# Substitutions in a minibinder against an anti-sigma factor antagonist

The binder covered a largely helical surface of its target, an anti-sigma factor antagonist from Thermomonosporaceae. This surface combined glycines and aliphatic side chains with a histidine, a cluster of arginines and a glutamine-bearing loop. The 63-residue minibinder met it with two helices and the loop connecting them.

Target sequence: MDFAIAHHLEGEIAVVEVSGWIEISSAPQLRDTLIGLIDEGHLHLVLDLSPAVFLDSTGLGVLVGLLHRLRSRDGSLAIAGAKGRVYQTFQVSQLTQILTLTDTVEDAIVAVNTGVASTSSPLGERD

Starting binder sequence: SEIEEELKEFMKELLALIEYLLKYVGEISDDTFDEIIHIILKISDIAGEALEEVEKAEKEEKQ

Predicted structure:
Amino acid sequence: MDFAIAHHLEGEIAVVEVSGWIEISSAPQLRDTLIGLIDEGHLHLVLDLSPAVFLDSTGLGVLVGLLHRLRSRDGSLAIAGAKGRVYQTFQVSQLTQILTLTDTVEDAIVAVNTGVASTSSPLGERD
Amino acid sequence: SEIEEELKEFMKELLALIEYLLKYVGEISDDTFDEIIHIILKISDIAGEALEEVEKAEKEEKQ
């Protein structure tokens, strides 16, 4: 139950590390932190879920809501390092067809940088 | 089985609804989208649990 969230910057990309349990009790803190990064102008996010232990539908909702916010702002999102039961949560819901999942943070950064951005606009081709 | 296939198809339809809503990112507020997606994903989760229960029951029935 040791939910924790931290981030660092890789160029213009905010890499957000999320550890512990992502469920109804921690989902608001996750959501508010991610919205805060968007409000600070970070529109290209990588979520590192490798230290995450558990993810349920409440947590998935936060991630899809984040995708909605980023797409409406010409940003992008990639999810890295989901494994075991956490990865199964994405699989069962079939959200692997909507969210970009990668094995590593490095692959997620590449996905965000190459503009595999699922966003409709290439307005951010510079920054 | 028929019910297994119907549950799987239902879950695919929920995903298609999510994709549809994501195409219209200027038409639905962030907060409203959060509420809708939470409900959709809860329904999908329950449908997945029902699918597991049906699969388990059908294995026992075949004995």

All structures and binding outcomes were predicted by computer, and none was measured. Each design added one binder substitution to the running best and was compared with it.

## Near target Ser57 and Val92

The Lys42Arg variant was predicted to bind the target about as well as the starting design. Lys42, in the binder's second helix, only grazed target Ser57, and arginine made no lasting contact. The exchange kept the positive charge and was not retained.

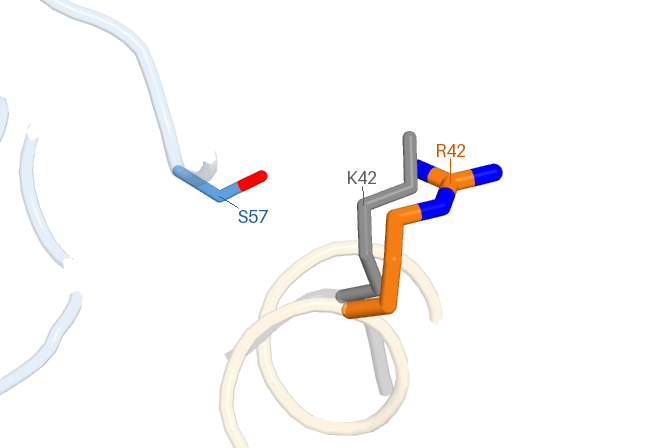
Lys42Arg beside target Ser57, with the old side chain in gray, the new one in orange and the target's residues in blue. The close-ups each come from a single predicted structure, whose polar contacts are dashed; the text follows the consensus of the predictions, so the two can differ.

Met11Trp, in the first helix, was expected to leave the binder less able to bind. Methionine had brushed target Val92, whereas tryptophan brushed Ser93 and Gln94, and binder Leu15 lost its contact with target Ile98. The bulky ring may have disturbed neighboring packing while adding little of its own. Met11 was kept.

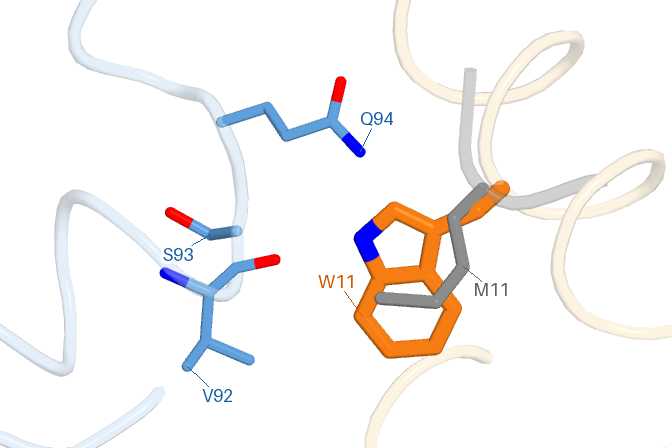
Met11Trp with target Val92, Ser93 and Gln94.

## The arginine cluster and the Gln94 loop

Predicted affinity for the Asp34Ala variant fell sharply. From the second helix, Asp34 had formed salt bridges with target Arg31 and Arg69. With alanine, which cannot pair with these positive side chains, the binder could not be placed reliably on the target. The charge pairing probably anchored the helix, and aspartate stayed.

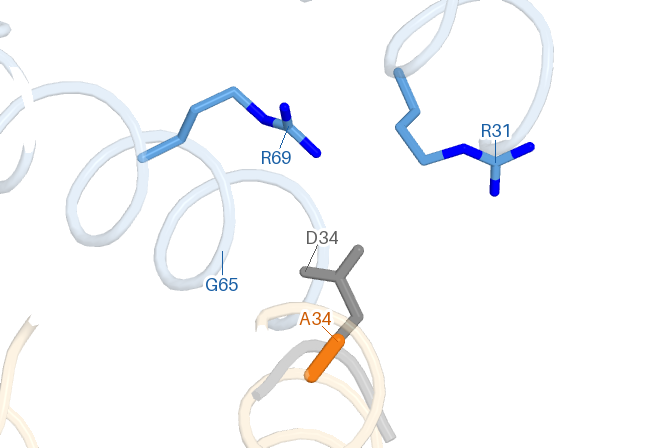
Asp34Ala with target Arg31, Gly65 and Arg69.

Leu15Asn made the modelled binder stick less tightly. The first-helix leucine had rested against target Gln94, Gln97 and Ile98. Asparagine still met Gln94 and formed a hydrogen bond to the Ser93 backbone, but no longer reached Gln97 or Ile98. The new bond apparently did not repay the lost nonpolar packing, so Leu15 remained.

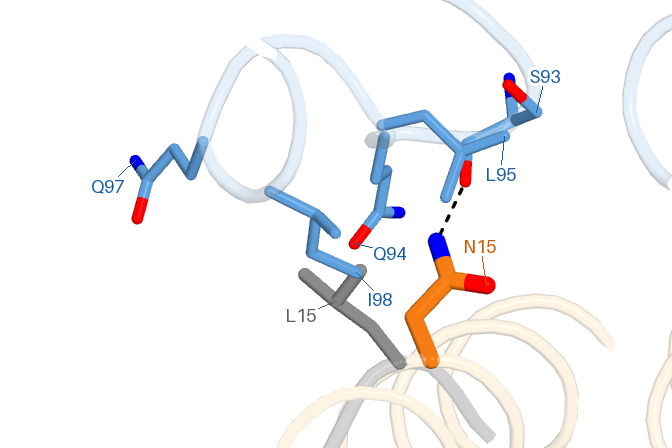
Leu15Asn with target Ser93, Gln94, Leu95, Gln97 and Ile98.

Adding Asp30Lys was predicted to make binding much weaker. Asp30, early in the second helix, had hydrogen-bonded to target His68, lain against Arg69 and formed salt bridges with Arg69 and Arg73. Lysine merely leaned on His68 and Arg69.

Elsewhere, the backbone hydrogen bond from binder Ile28 to target His68 disappeared, as did the salt bridge from binder Asp31 to Arg69 and the contact of binder Ile37 with Gly61. Binder Leu22 gained a contact with target Ile98. A positive charge among arginines plausibly unsettled the region, and the substitution was dropped.

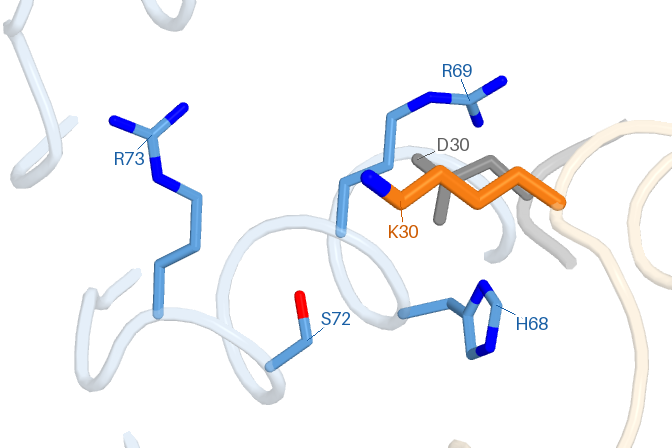
Asp30Lys with target His68, Arg69, Ser72 and Arg73.

## Around target Val64 and Leu67

Ile37Val appeared to hurt predicted binding. Ile37, in the second helix, had fitted against target Gly61 and Val64, while valine, one carbon smaller, reached only Val64. Because glycine has no side chain, the binder probably needed isoleucine's length to fill the space above it. Ile37 was kept.

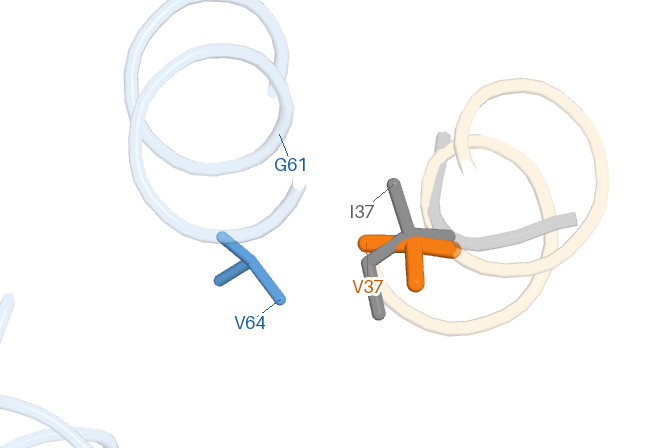
Ile37Val with target Gly61 and Val64.

The Leu22Tyr variant was computed to bind far worse. Leu22, in the first helix, had nestled against target Leu67 and His68, and tyrosine yielded no dependable binding arrangement. Its larger, hydroxyl-bearing ring may not have fitted the space that leucine occupied. The design was set aside.

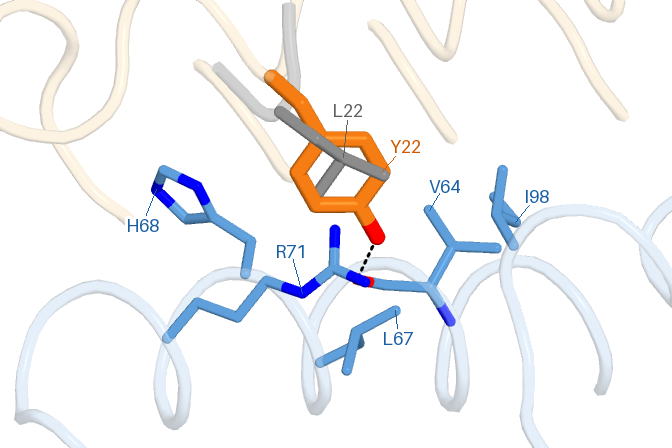
Leu22Tyr with target Val64, Leu67, His68, Arg71 and Ile98.

## The connecting loop and the second helix

Ser29Val was expected to leave the binder about as able to bind as before. This loop serine had only skimmed target His68, and valine made no persistent contact. Binder Asp45 came to rest on target Ser57, without evident benefit. The starting design remained the running best.

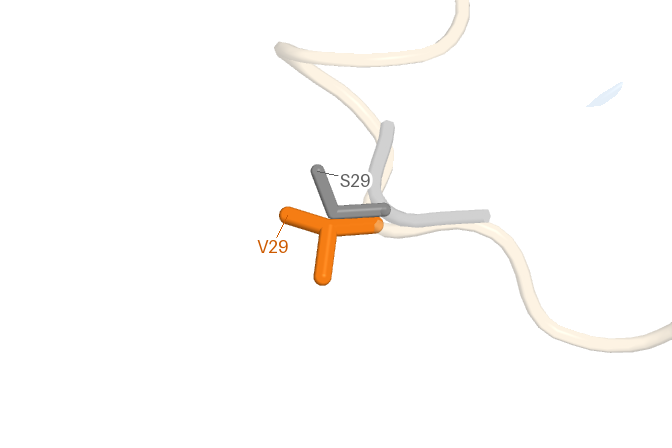
Ser29Val, with no target residue near enough to be drawn.

Predicted affinity for the Glu49Lys variant went up. Neither glutamate nor lysine at this second-helix position held a steady contact with the target, so the contacts did not explain the gain. Reversing the charge might have altered long-range electrostatics or interactions within the binder. This design became the running best, and Lys49 was carried forward.

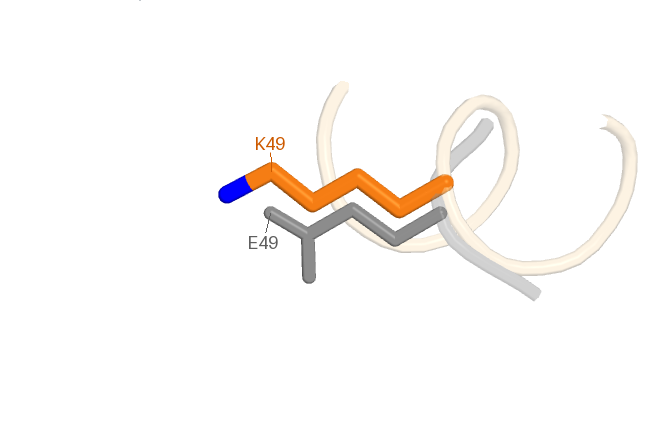
Glu49Lys, with no target residue near enough to be drawn.

With Asp30His, the modelled binder stuck about as tightly as the running best. Histidine gave up the salt bridges to target Arg69 and Arg73, and binder Ile28 lost its backbone hydrogen bond to His68. However, the new side chain hydrogen-bonded to target His68 and Ser72 and lay against His68 and Arg69.

A negative charge therefore seemed dispensable here. Unlike lysine, histidine is mostly uncharged and preserved a hydrogen bond to target His68, and either difference could account for its being tolerated. Asp30 was retained.

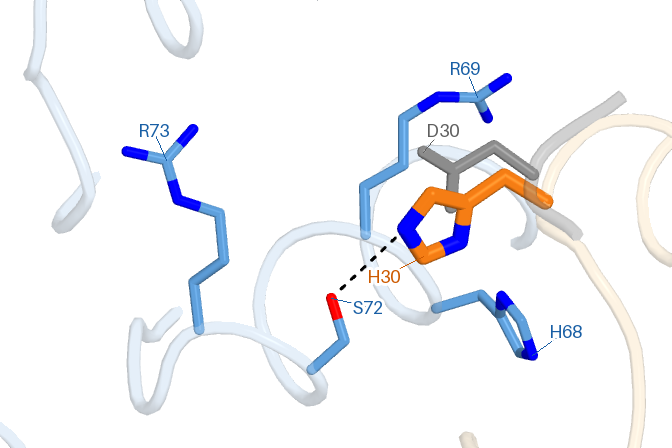
Asp30His with target His68, Arg69, Ser72 and Arg73.

## The target helix from Leu60 to His68

Introducing Phe33Gly was predicted to make binding far weaker. The phenylalanine ring had extended from the second helix across target Val64, Gly65 and His68, and without it no trustworthy complex emerged. Glycine removed a broad nonpolar surface and may also have loosened the binder's helix. Phe33 stayed.

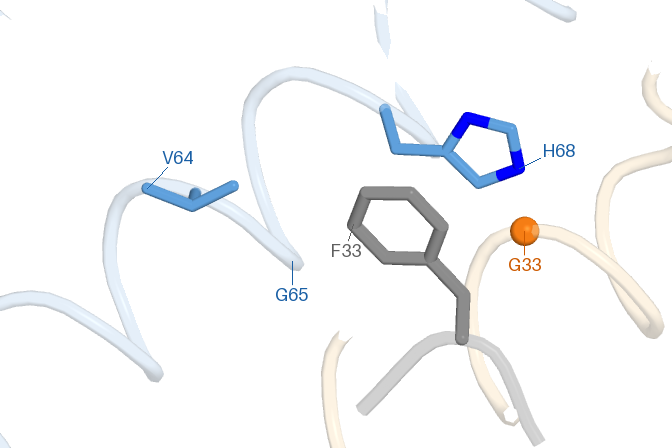
Phe33Gly with target Val64, Gly65 and His68.

Leu41Ile seemed to reduce computed affinity. In the running best, this second-helix leucine touched target Leu60 and Leu95. Isoleucine kept Leu60 and added Ser57 and Val64 but lost Leu95, while binder His38 gained contacts with target Thr58 and Gly61. The added contacts did not compensate, suggesting that leucine's shape and its reach toward Leu95 mattered more. The substitution was not kept.

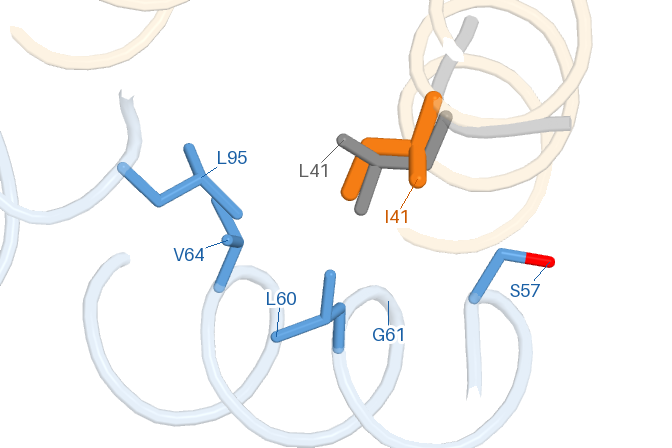
Leu41Ile with target Ser57, Leu60, Gly61, Val64 and Leu95.

The Leu41Lys variant was predicted to bind much worse. In place of leucine's packing against target Leu60 and Leu95, it gave no reliable docking arrangement. Burying a charge between nonpolar side chains is costly, which probably explained why lysine fared worse than isoleucine. Leu41 again remained.

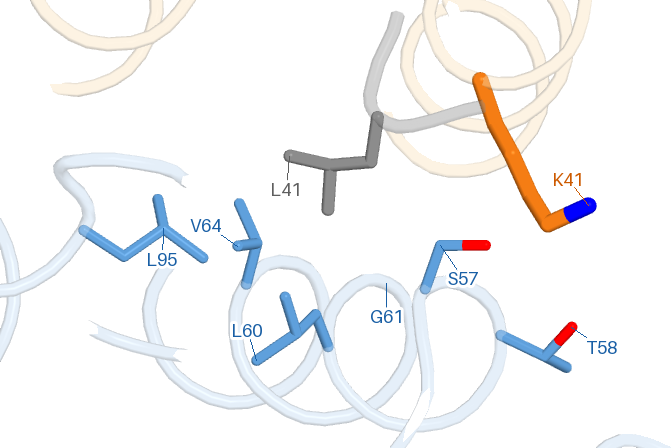
Leu41Lys with target Ser57, Thr58, Leu60, Gly61, Val64 and Leu95.

Ile37Thr was expected to leave the binder far less able to bind. Like valine, threonine kept the contact with target Val64 and lost the one with Gly61. The two are similar in shape, so the larger penalty probably came from placing a hydroxyl group in a nonpolar site. The running best was unchanged.

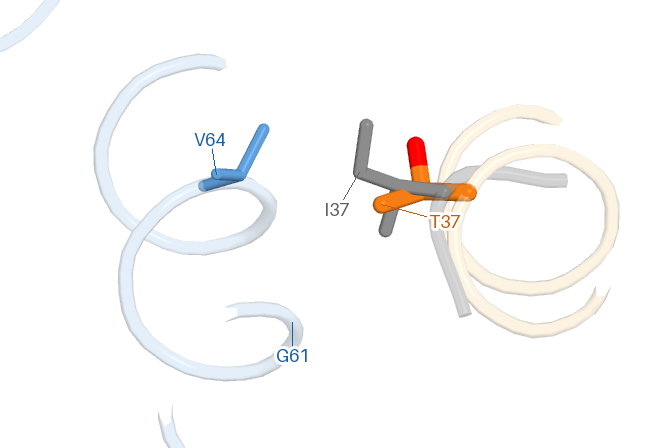
Ile37Thr with target Gly61 and Val64.

## Target Gln97 and the binder's tail

Predicted affinity for the Glu19Lys variant rose. Glu19, in the first helix, had leaned on target Ile98. Lysine preserved that contact and added a hydrogen bond to Gln97, while binder Leu22 also settled against Ile98. Its long carbon chain and terminal amine appeared to suit a nonpolar residue with a polar neighbor. This design, carrying Lys19 and Lys49, became the running best.

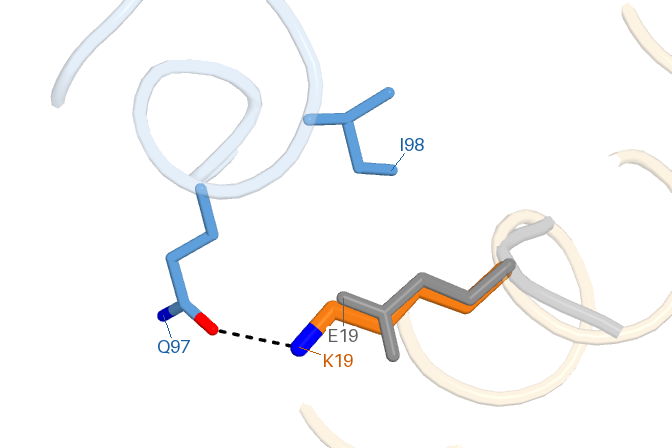
Glu19Lys with target Gln97 and Ile98.

Glu61Ala left the modelled binder sticking about as tightly as before. Neither residue at this position in the C-terminal tail made a sustained contact with the target, consistent with the lack of effect. The substitution was not adopted.

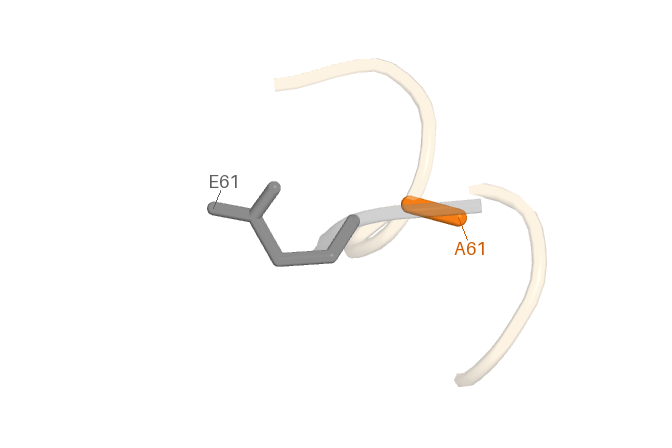
Glu61Ala, with no target residue near enough to be drawn.

## What this target wants from a binder

The best design overall combined Glu19Lys and Glu49Lys. It was predicted to bind better than the starting design, and its interface was modelled with confidence.

Final binder sequence: SEIEEELKEFMKELLALIKYLLKYVGEISDDTFDEIIHIILKISDIAGKALEEVEKAEKEEKQ

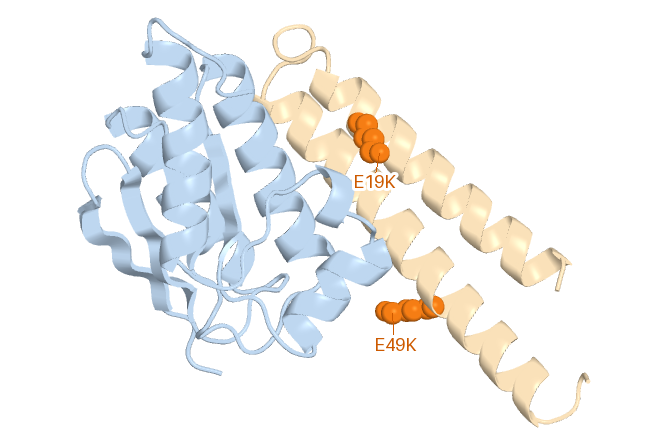
The final complex, with the target in pale blue, the binder in pale orange and the side chains that differ from the start as orange spheres.

The predictions favored a closely fitted nonpolar core. Binder Phe33 covered target Val64, Gly65 and His68, Ile37 spanned Gly61 and Val64, and Leu41 reached Leu60 and Leu95. From the first helix, Leu22 met target Leu67, His68 and Ile98, and Leu15 met Gln94, Gln97 and Ile98.

Beside that core, they favored an acidic residue at binder position 34, facing target Arg31 and Arg69. Binder Asp31 paired with the same arginines but was not varied. Position 30 accepted aspartate or histidine, both of which hydrogen-bonded to target His68. Lysine was preferred to glutamate at position 19, where it reached target Gln97, and at position 49, for reasons the contacts left open. The substitutions tried at peripheral positions 29, 42 and 61 made little difference.

The predictions argued against shortening the side chains at binder positions 33 and 37, changing the branching at 41, or placing polar or charged groups at 15, 37 and 41. They also disfavored tryptophan at 11, tyrosine at 22, removal of the carboxylate at 34, and lysine at 30 among the target's arginines.